Our target was EsiB, a secretory immunoglobulin A-binding protein from the Burkholderia cepacia complex. The site lay mostly on helices, with loops at its edges, and mixed hydrophobic patches with many charged side chains.

The target sequence, possibly one domain of the protein: MDASYSEIIVRAEDALNSGNTRKTMALLRPLIEKGVPAALFLYSHFCISTSETDSEFDERRIGILHVLNDLGYAPGIYELGVCYETGDLVEVDKNIAAALYKKAAELGYPKGKLSHGLDLYHGSGGIKKSRALGLKFIRLAMDDNVEGAEVEWHRLKGTRT

The starting binder, a 118-residue nanobody: QVQLVESGGGLVQAGGSLRLSCAASGFTLNNAFVAWFRRAPGKEREFVAAITAGDDITFYTDSVKGRFTISRDHAKNTVSLQMNSLRPEDTAVYYCATVPSRTRSLYWGQGTRVTVSA

Predicted structure:
Amino acid sequence: MDASYSEIIVRAEDALNSGNTRKTMALLRPLIEKGVPAALFLYSHFCISTSETDSEFDERRIGILHVLNDLGYAPGIYELGVCYETGDLVEVDKNIAAALYKKAAELGYPKGKLSHGLDLYHGSGGIKKSRALGLKFIRLAMDDNVEGAEVEWHRLKGTRT
Amino acid sequence: QVQLVESGGGLVQAGGSLRLSCAASGFTLNNAFVAWFRRAPGKEREFVAAITAGDDITFYTDSVKGRFTISRDHAKNTVSLQMNSLRPEDTAVYYCATVPSRTRSLYWGQGTRVTVSA
Repeated sequence: MDASYSEIIVRAEDALNSGNTRKTMALLRPLIEKGVPAALFLYSHFCISTSETDSEFDERRIGILHVLNDLGYAPGIYELGVCYETGDLVEVDKNIAAALYKKAAELGYPKGKLSHGLDLYHGSGGIKKSRALGLKFIRLAMDDNVEGAEVEWHRLKGTRT
Repeated sequence: QVQLVESGGGLVQAGGSLRLSCAASGFTLNNAFVAWFRRAPGKEREFVAAITAGDDITFYTDSVKGRFTISRDHAKNTVSLQMNSLRPEDTAVYYCATVPSRTRSLYWGQGTRVTVSA
């Protein structure tokens, strides 16, 4: 991502955290129109109550997450995986979720490493079971300080020789 | 029954133009999120262009920016992709996709073929 885009995204996040969605959109719109993935990702996280309904926001959010998957933007890929795993915004499909977690993990996304590691360990979501590879990914997630990864590592590793 | 139908594909020489159209039956595209994707022979599907629900903000993949324009026609309940300055690397099957409010899963058309000859 262009360094100037990074600065604009940080300012947009600060504006959003302050509740100023008008300023958030003013900062983001040029980057959204250029298709900057980080800007699209942030845009998927807040509703513009003066210009869209809750249903329109939900449609925008899931639509953007699918676009981010095609663009290879790992945070969006991971969130789309969570949507398919839980049935948030889409009908549950755990095979699609597992494939998305694998993709995010292969791109180096910390949370994806944990989710993919668990799928490998258990053979979940159509992923070919490999306890050894699963533990490796869980360890990588633990090294990245992913919430819950340390608990899973000790739980699963502690039952092996 | 929900259905998306793409039209407007064809054979065109490099530098030419085509206009693709996406029409829905069984639901409305008014204020819907709509995106165009493409799949070239032997390649993975890639994002091309989108128009957002509610506010009609548009965005594009880098390789088509300035050449392609996505637009909504509220009267016709269609979304179009105007493709100008076509290049051989734009050769692909083009798909429109939307999020029907009932299912909220991304729903795809069958595609329309675009071939750009040198």

We'll number residues sequentially along each chain, without an antibody scheme. Every structure and binding effect here was computed, and none was measured. Each round tested one mutation against the best design so far, which we'll call the baseline.

## Round 1: F59W

We began in the binder's CDR2, where F59 rested against target residues I32, E33, L40 and V67. The predicted effect of F59W on target engagement was a large drop from the baseline. The variant had no reliable binding geometry, so we can only infer that tryptophan's double ring was too bulky for this mostly hydrophobic patch.

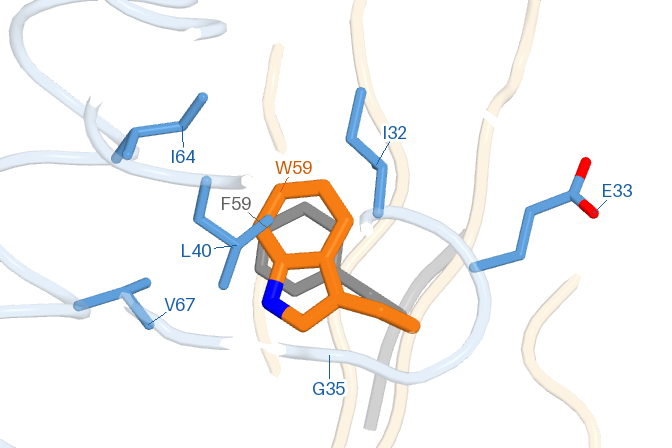
F59W near target I32, E33, L40 and V67, with the old side chain gray, the new one orange and target residues blue. Dashes in these pictures mark polar contacts in a single prediction; the text goes by what most predictions agree on, which may be fewer bonds.

## Round 2: F33V

In CDR1, F33 lay against the target's G63 and I64. Should the binder carry F33V, the prediction ran, its affinity would fall sharply. No dependable complex emerged. A glycine leaves a hollow on a helix that a ring can cover, and valine was probably too short to do so.

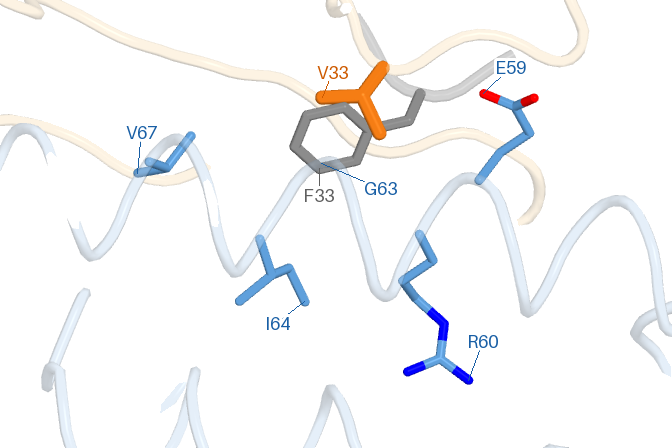
F33V beside target G63, I64 and V67.

## Round 3: I57D

Back in CDR2, I57 leaned on the target's R29. For variant I57D, predicted affinity was far lower than the baseline's, and the binder's placement was uncertain. You might have expected a salt bridge, but arginine also has a hydrocarbon stem, and isoleucine may have offered it packing that a short, charged aspartate could not.

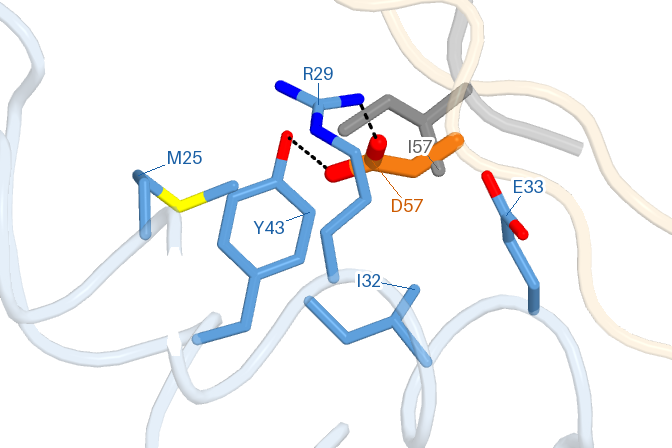
I57D with target M25, R29, I32 and Y43.

## Round 4: S105W

In CDR3, S105 only grazed the target's V90 and E91. As for S105W, modelled binding suffered, and the variant could not be placed with confidence. Such light contact explains little, though there may have been no room for a large ring beside that target loop.

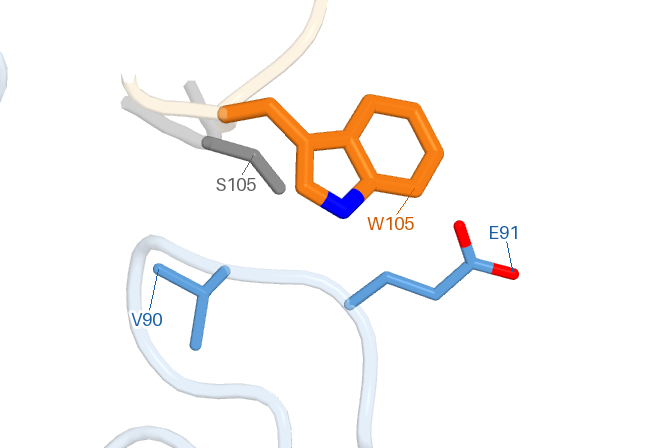
S105W next to target V90 and E91.

## Round 5: S105Y

The same serine, at the fringe of target V90 and E91, next became tyrosine. S105Y was worth a look because it was predicted to impair binding. Again there was no trustworthy structure. Keeping a hydroxyl was not enough, which suggested that aromatic bulk crowded the target or disturbed CDR3 itself.

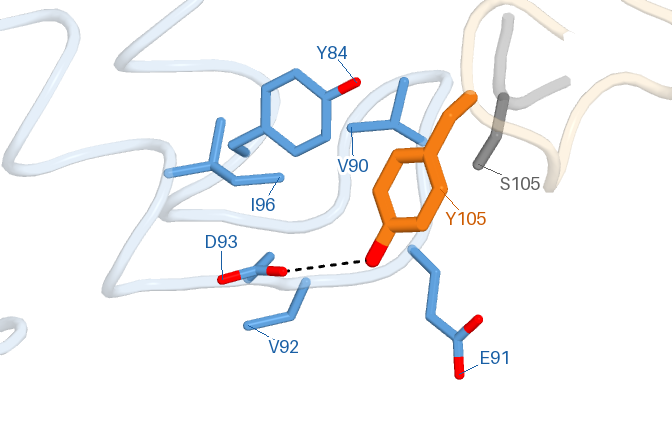
S105Y with target Y84, V90, E91 and D93.

## Round 6: F33N

We returned to the binder's F33 and its contact with target G63 and I64. It seemed from the prediction that the F33N variant bound far less strongly than the baseline. Its position on the target was unresolved. Polar asparagine and hydrophobic valine had both fared badly, pointing to loss of the broad ring as the shared cause.

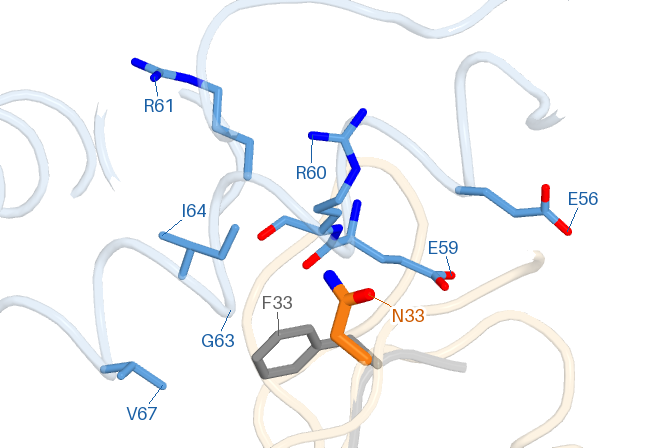
F33N laid onto the earlier design's pose, near target R60, G63, I64 and V67.

## Round 7: F59H

Histidine then replaced the binder's F59 against target I32, E33, L40 and V67. The computed effect of F59H was greatly reduced engagement relative to the baseline. No clear binding mode appeared. Histidine kept a flat ring, but a smaller, more polar one, presumably a poor partner for the aliphatic side chains here.

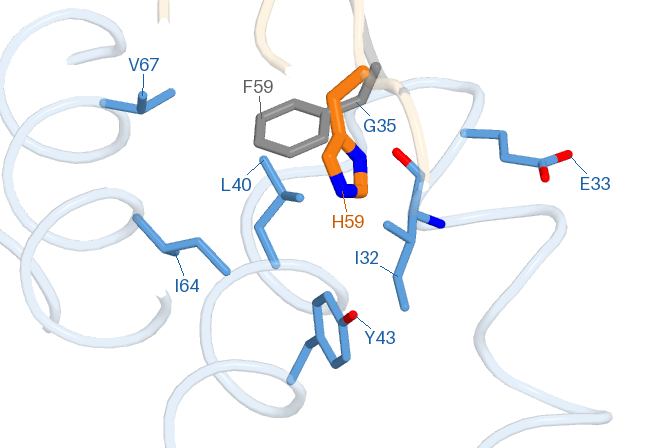
F59H superimposed on the earlier design's pose, among target I32, E33, L40 and V67.

## Round 8: F59Y

Tyrosine added just a hydroxyl to that same phenyl ring beside target I32, E33, L40 and V67. With the binder carrying F59Y, affinity was expected to fall steeply. There were no reliable contacts to inspect, but the hydroxyl may have clashed or been buried without a hydrogen-bond partner.

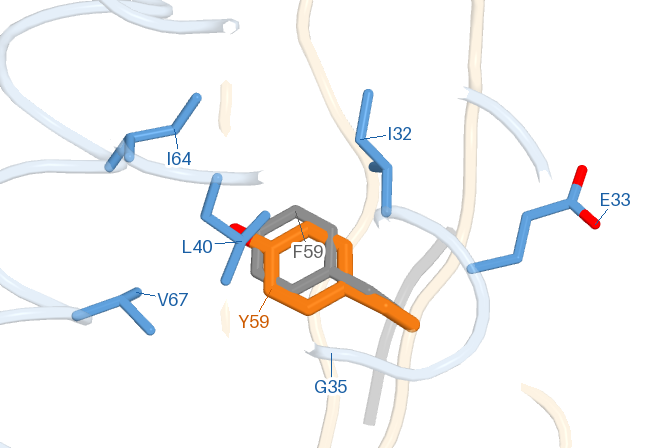
F59Y facing target I32, E33, G35 and L40.

## Round 9: F59R

Arginine brought a positive charge to where the binder's F59 met target E33 and the hydrophobic I32, L40 and V67. Variant F59R had much lower predicted affinity than the baseline, and no convincing fit. Any attraction to E33 apparently could not repay the cost of swapping a ring for a charge on this patch.

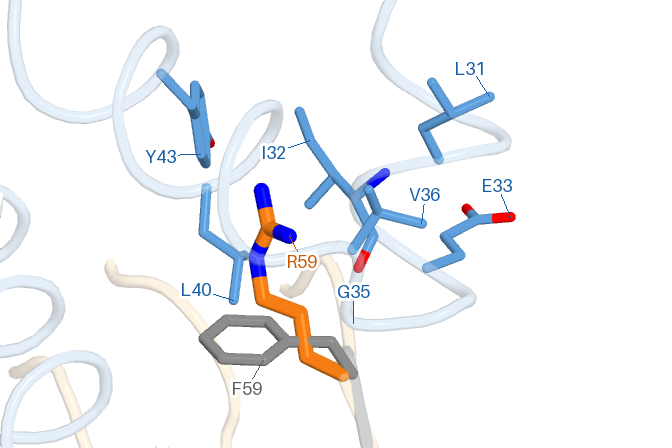
F59R placed on the earlier design's pose, with target I32, E33, L40 and Y43.

## Round 10: A53P

Elsewhere in CDR2, A53 touched the target's E56. When it came to A53P, predicted binding improved, and this variant became the baseline. Proline kept the E56 contact and also reached target R60. Meanwhile, binder R104 gained packing against target L89, and binder D55 lost its hydrogen bond to target Y43. Proline's ring plausibly added contact surface while steadying the loop.

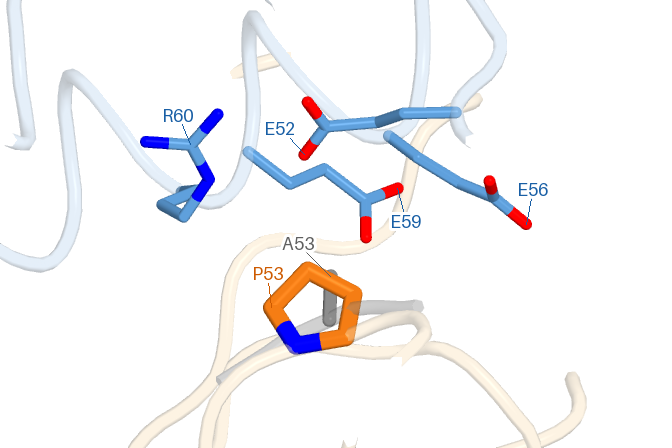
A53P alongside target E56, E59 and R60.

## Round 11: V99P

With A53P in place, we moved to CDR3, where V99 sat against target E59 and I62. V99P deserved attention because it improved modelled binding, and it too was carried forward. Proline held on to target I62 and traded E59 for G63. Binder F33 lost contact with target R60, as did binder R104 with target L89. The contacts alone did not explain the gain; a stiffer CDR3 might.

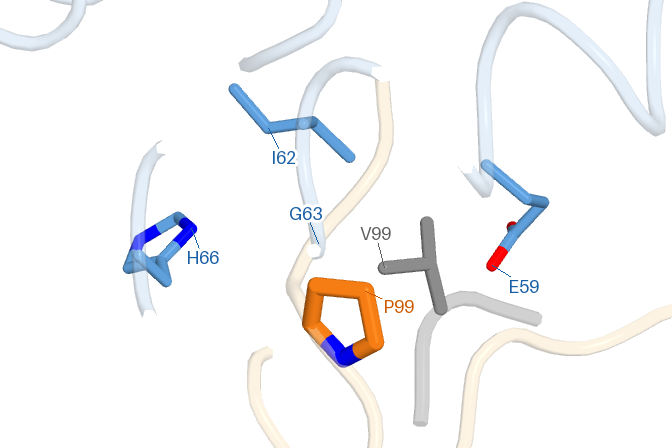
V99P against target E59, I62, G63 and H66.

## Round 12: P53E

Glutamate now replaced the binder's P53, which lay against target E56 and R60. The P53E variant appeared, in the prediction, to bind less strongly than the baseline, so proline stayed. Glutamate kept both contacts and hydrogen-bonded to the backbone of R60, while binder F33 and P99 picked up target R60 and E59, respectively. But its negative charge sat close to target E52 and E59. Repulsion, perhaps with a looser loop, likely outweighed those additions.

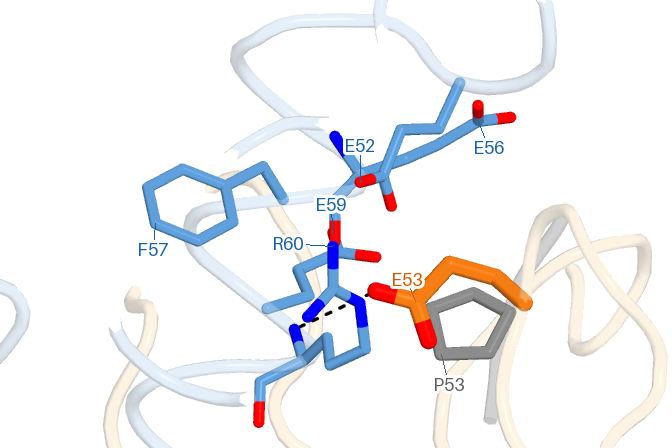
P53E amid target E52, E56, E59 and R60.

## Round 13: G54N

Next door in CDR2, G54 just brushed the target's E56. The computed effect of G54N was engagement comparable to the baseline, and the mutation was not kept. Asparagine only skimmed target S51, E52 and E56, suggesting a position with spare room and little to hold.

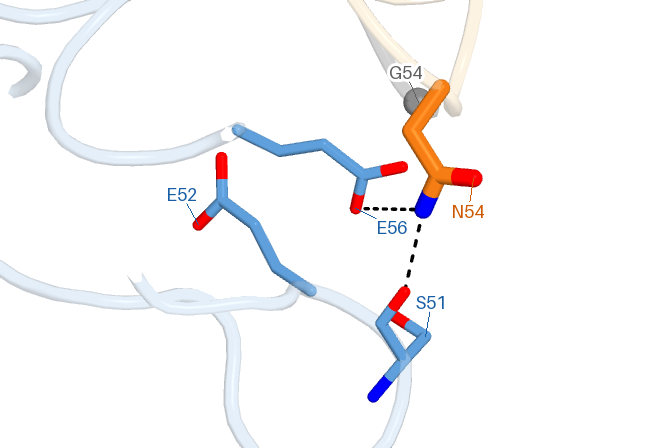
G54N near target S51, E52 and E56.

## Round 14: G54L

Leucine then replaced that glycine and its faint contact with target E56. Were the binder to carry G54L, its affinity was expected to hold about steady, so glycine remained. Leucine did settle against target I48 and E52, and binder F33, T52 and D55 gained contacts with target R60, Y43 and I48, respectively. Why this brought no clear benefit was uncertain; losing glycine's backbone freedom may have offset it.

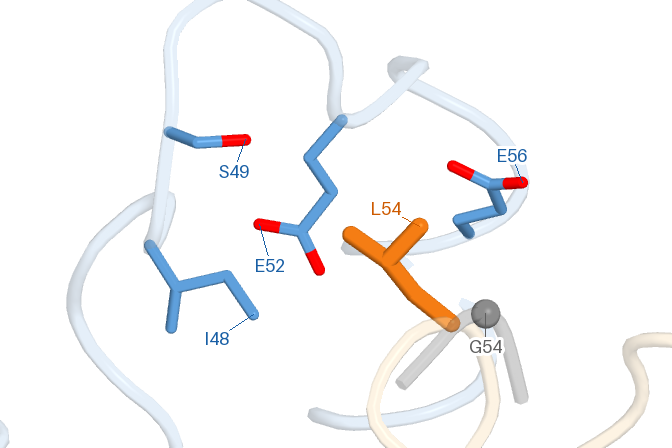
G54L with target I48, S49, E52 and E56.

## Round 15: F59N

In this baseline, the binder's F59 contacted target I32, E33 and L40. For variant F59N, computed affinity was far lower than the baseline's. No credible arrangement of the complex emerged. Small, polar asparagine probably left the hydrophobic patch poorly covered.

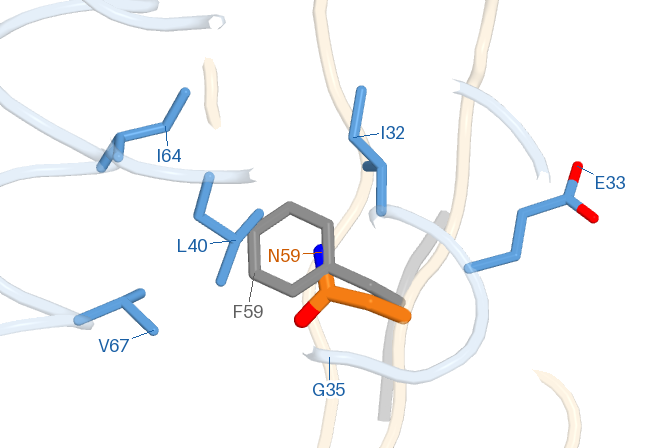
F59N beside target I32, E33 and L40.

## Round 16: F59K

Lysine offered a long, flexible chain in place of the same ring on target I32, E33 and L40. In the case of F59K, predicted binding suffered badly, and the binder's orientation was in doubt. As with arginine, a hydrocarbon stem with a charged tip seemed no substitute for a flat, nonpolar face.

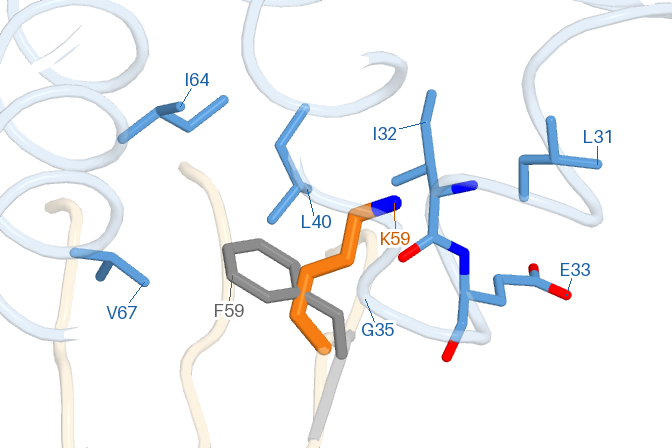
F59K overlaid on the earlier design's pose, near target I32, E33, L40 and V67.

## Round 17: D55M

In CDR2, the baseline's D55 was once again hydrogen-bonded to target Y43. D55M merited a look because it improved predicted binding, and it was kept. Methionine gave up that bond and lay against I48 and S51 in a target loop. Binder P53 and P99 both gained contact with target E59, while binder N31 lost target E56. The benefit may have come from hydrophobic packing, from removing a negative charge near an acidic stretch, or both.

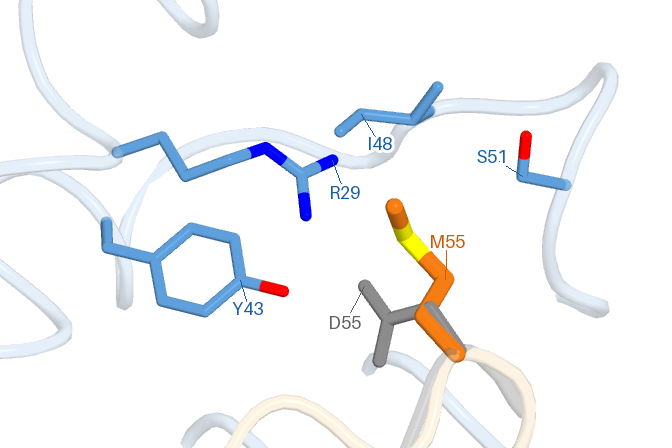
D55M with target R29, Y43, I48 and S51.

## What this target wants

The best design overall carried A53P/D55M/V99P. It ranked far above the start, with a confidently predicted interface.

Its sequence: QVQLVESGGGLVQAGGSLRLSCAASGFTLNNAFVAWFRRAPGKEREFVAAITPGMDITFYTDSVKGRFTISRDHAKNTVSLQMNSLRPEDTAVYYCATPPSRTRSLYWGQGTRVTVSA

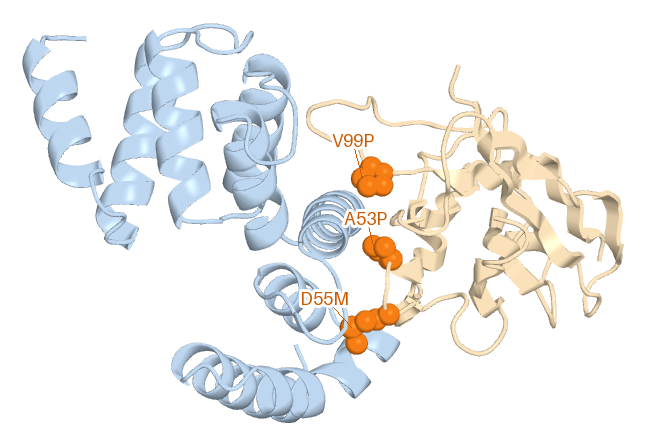
The whole final complex, with the target pale blue, the binder pale orange and side chains that differ from the start as orange spheres.

So what should you take away? The predictions favored a hydrophobic center, with binder F33 over target G63, I64 and V67, binder F59 on target I32 and L40, and binder I57 against target R29 and Y43. Every replacement tried at these positions was very costly, even tyrosine at 59, though only aspartate was tested at 57.

Around that center, they favored prolines at binder positions 53 and 99, against the target's helical stretch from E56 to G63, and methionine at 55, reaching target I48 and S51. Binder position 54 accepted asparagine or leucine without clear gain.

Other modelled contacts were never tested by mutation. The binder's framework residues F37, R45 and F47 gathered around target D70, with R45 forming a salt bridge. In CDR3, R102 hydrogen-bonded to the target backbone at G87 and L89, and R104 paired with target E59.

The predictions argued against large aromatics at binder position 105, acidic side chains at 53 or 57, and giving up the plain phenyl ring at 33 or 59. They favored close-fitting nonpolar side chains at the center, with positive charge meeting the target's acidic residues around it.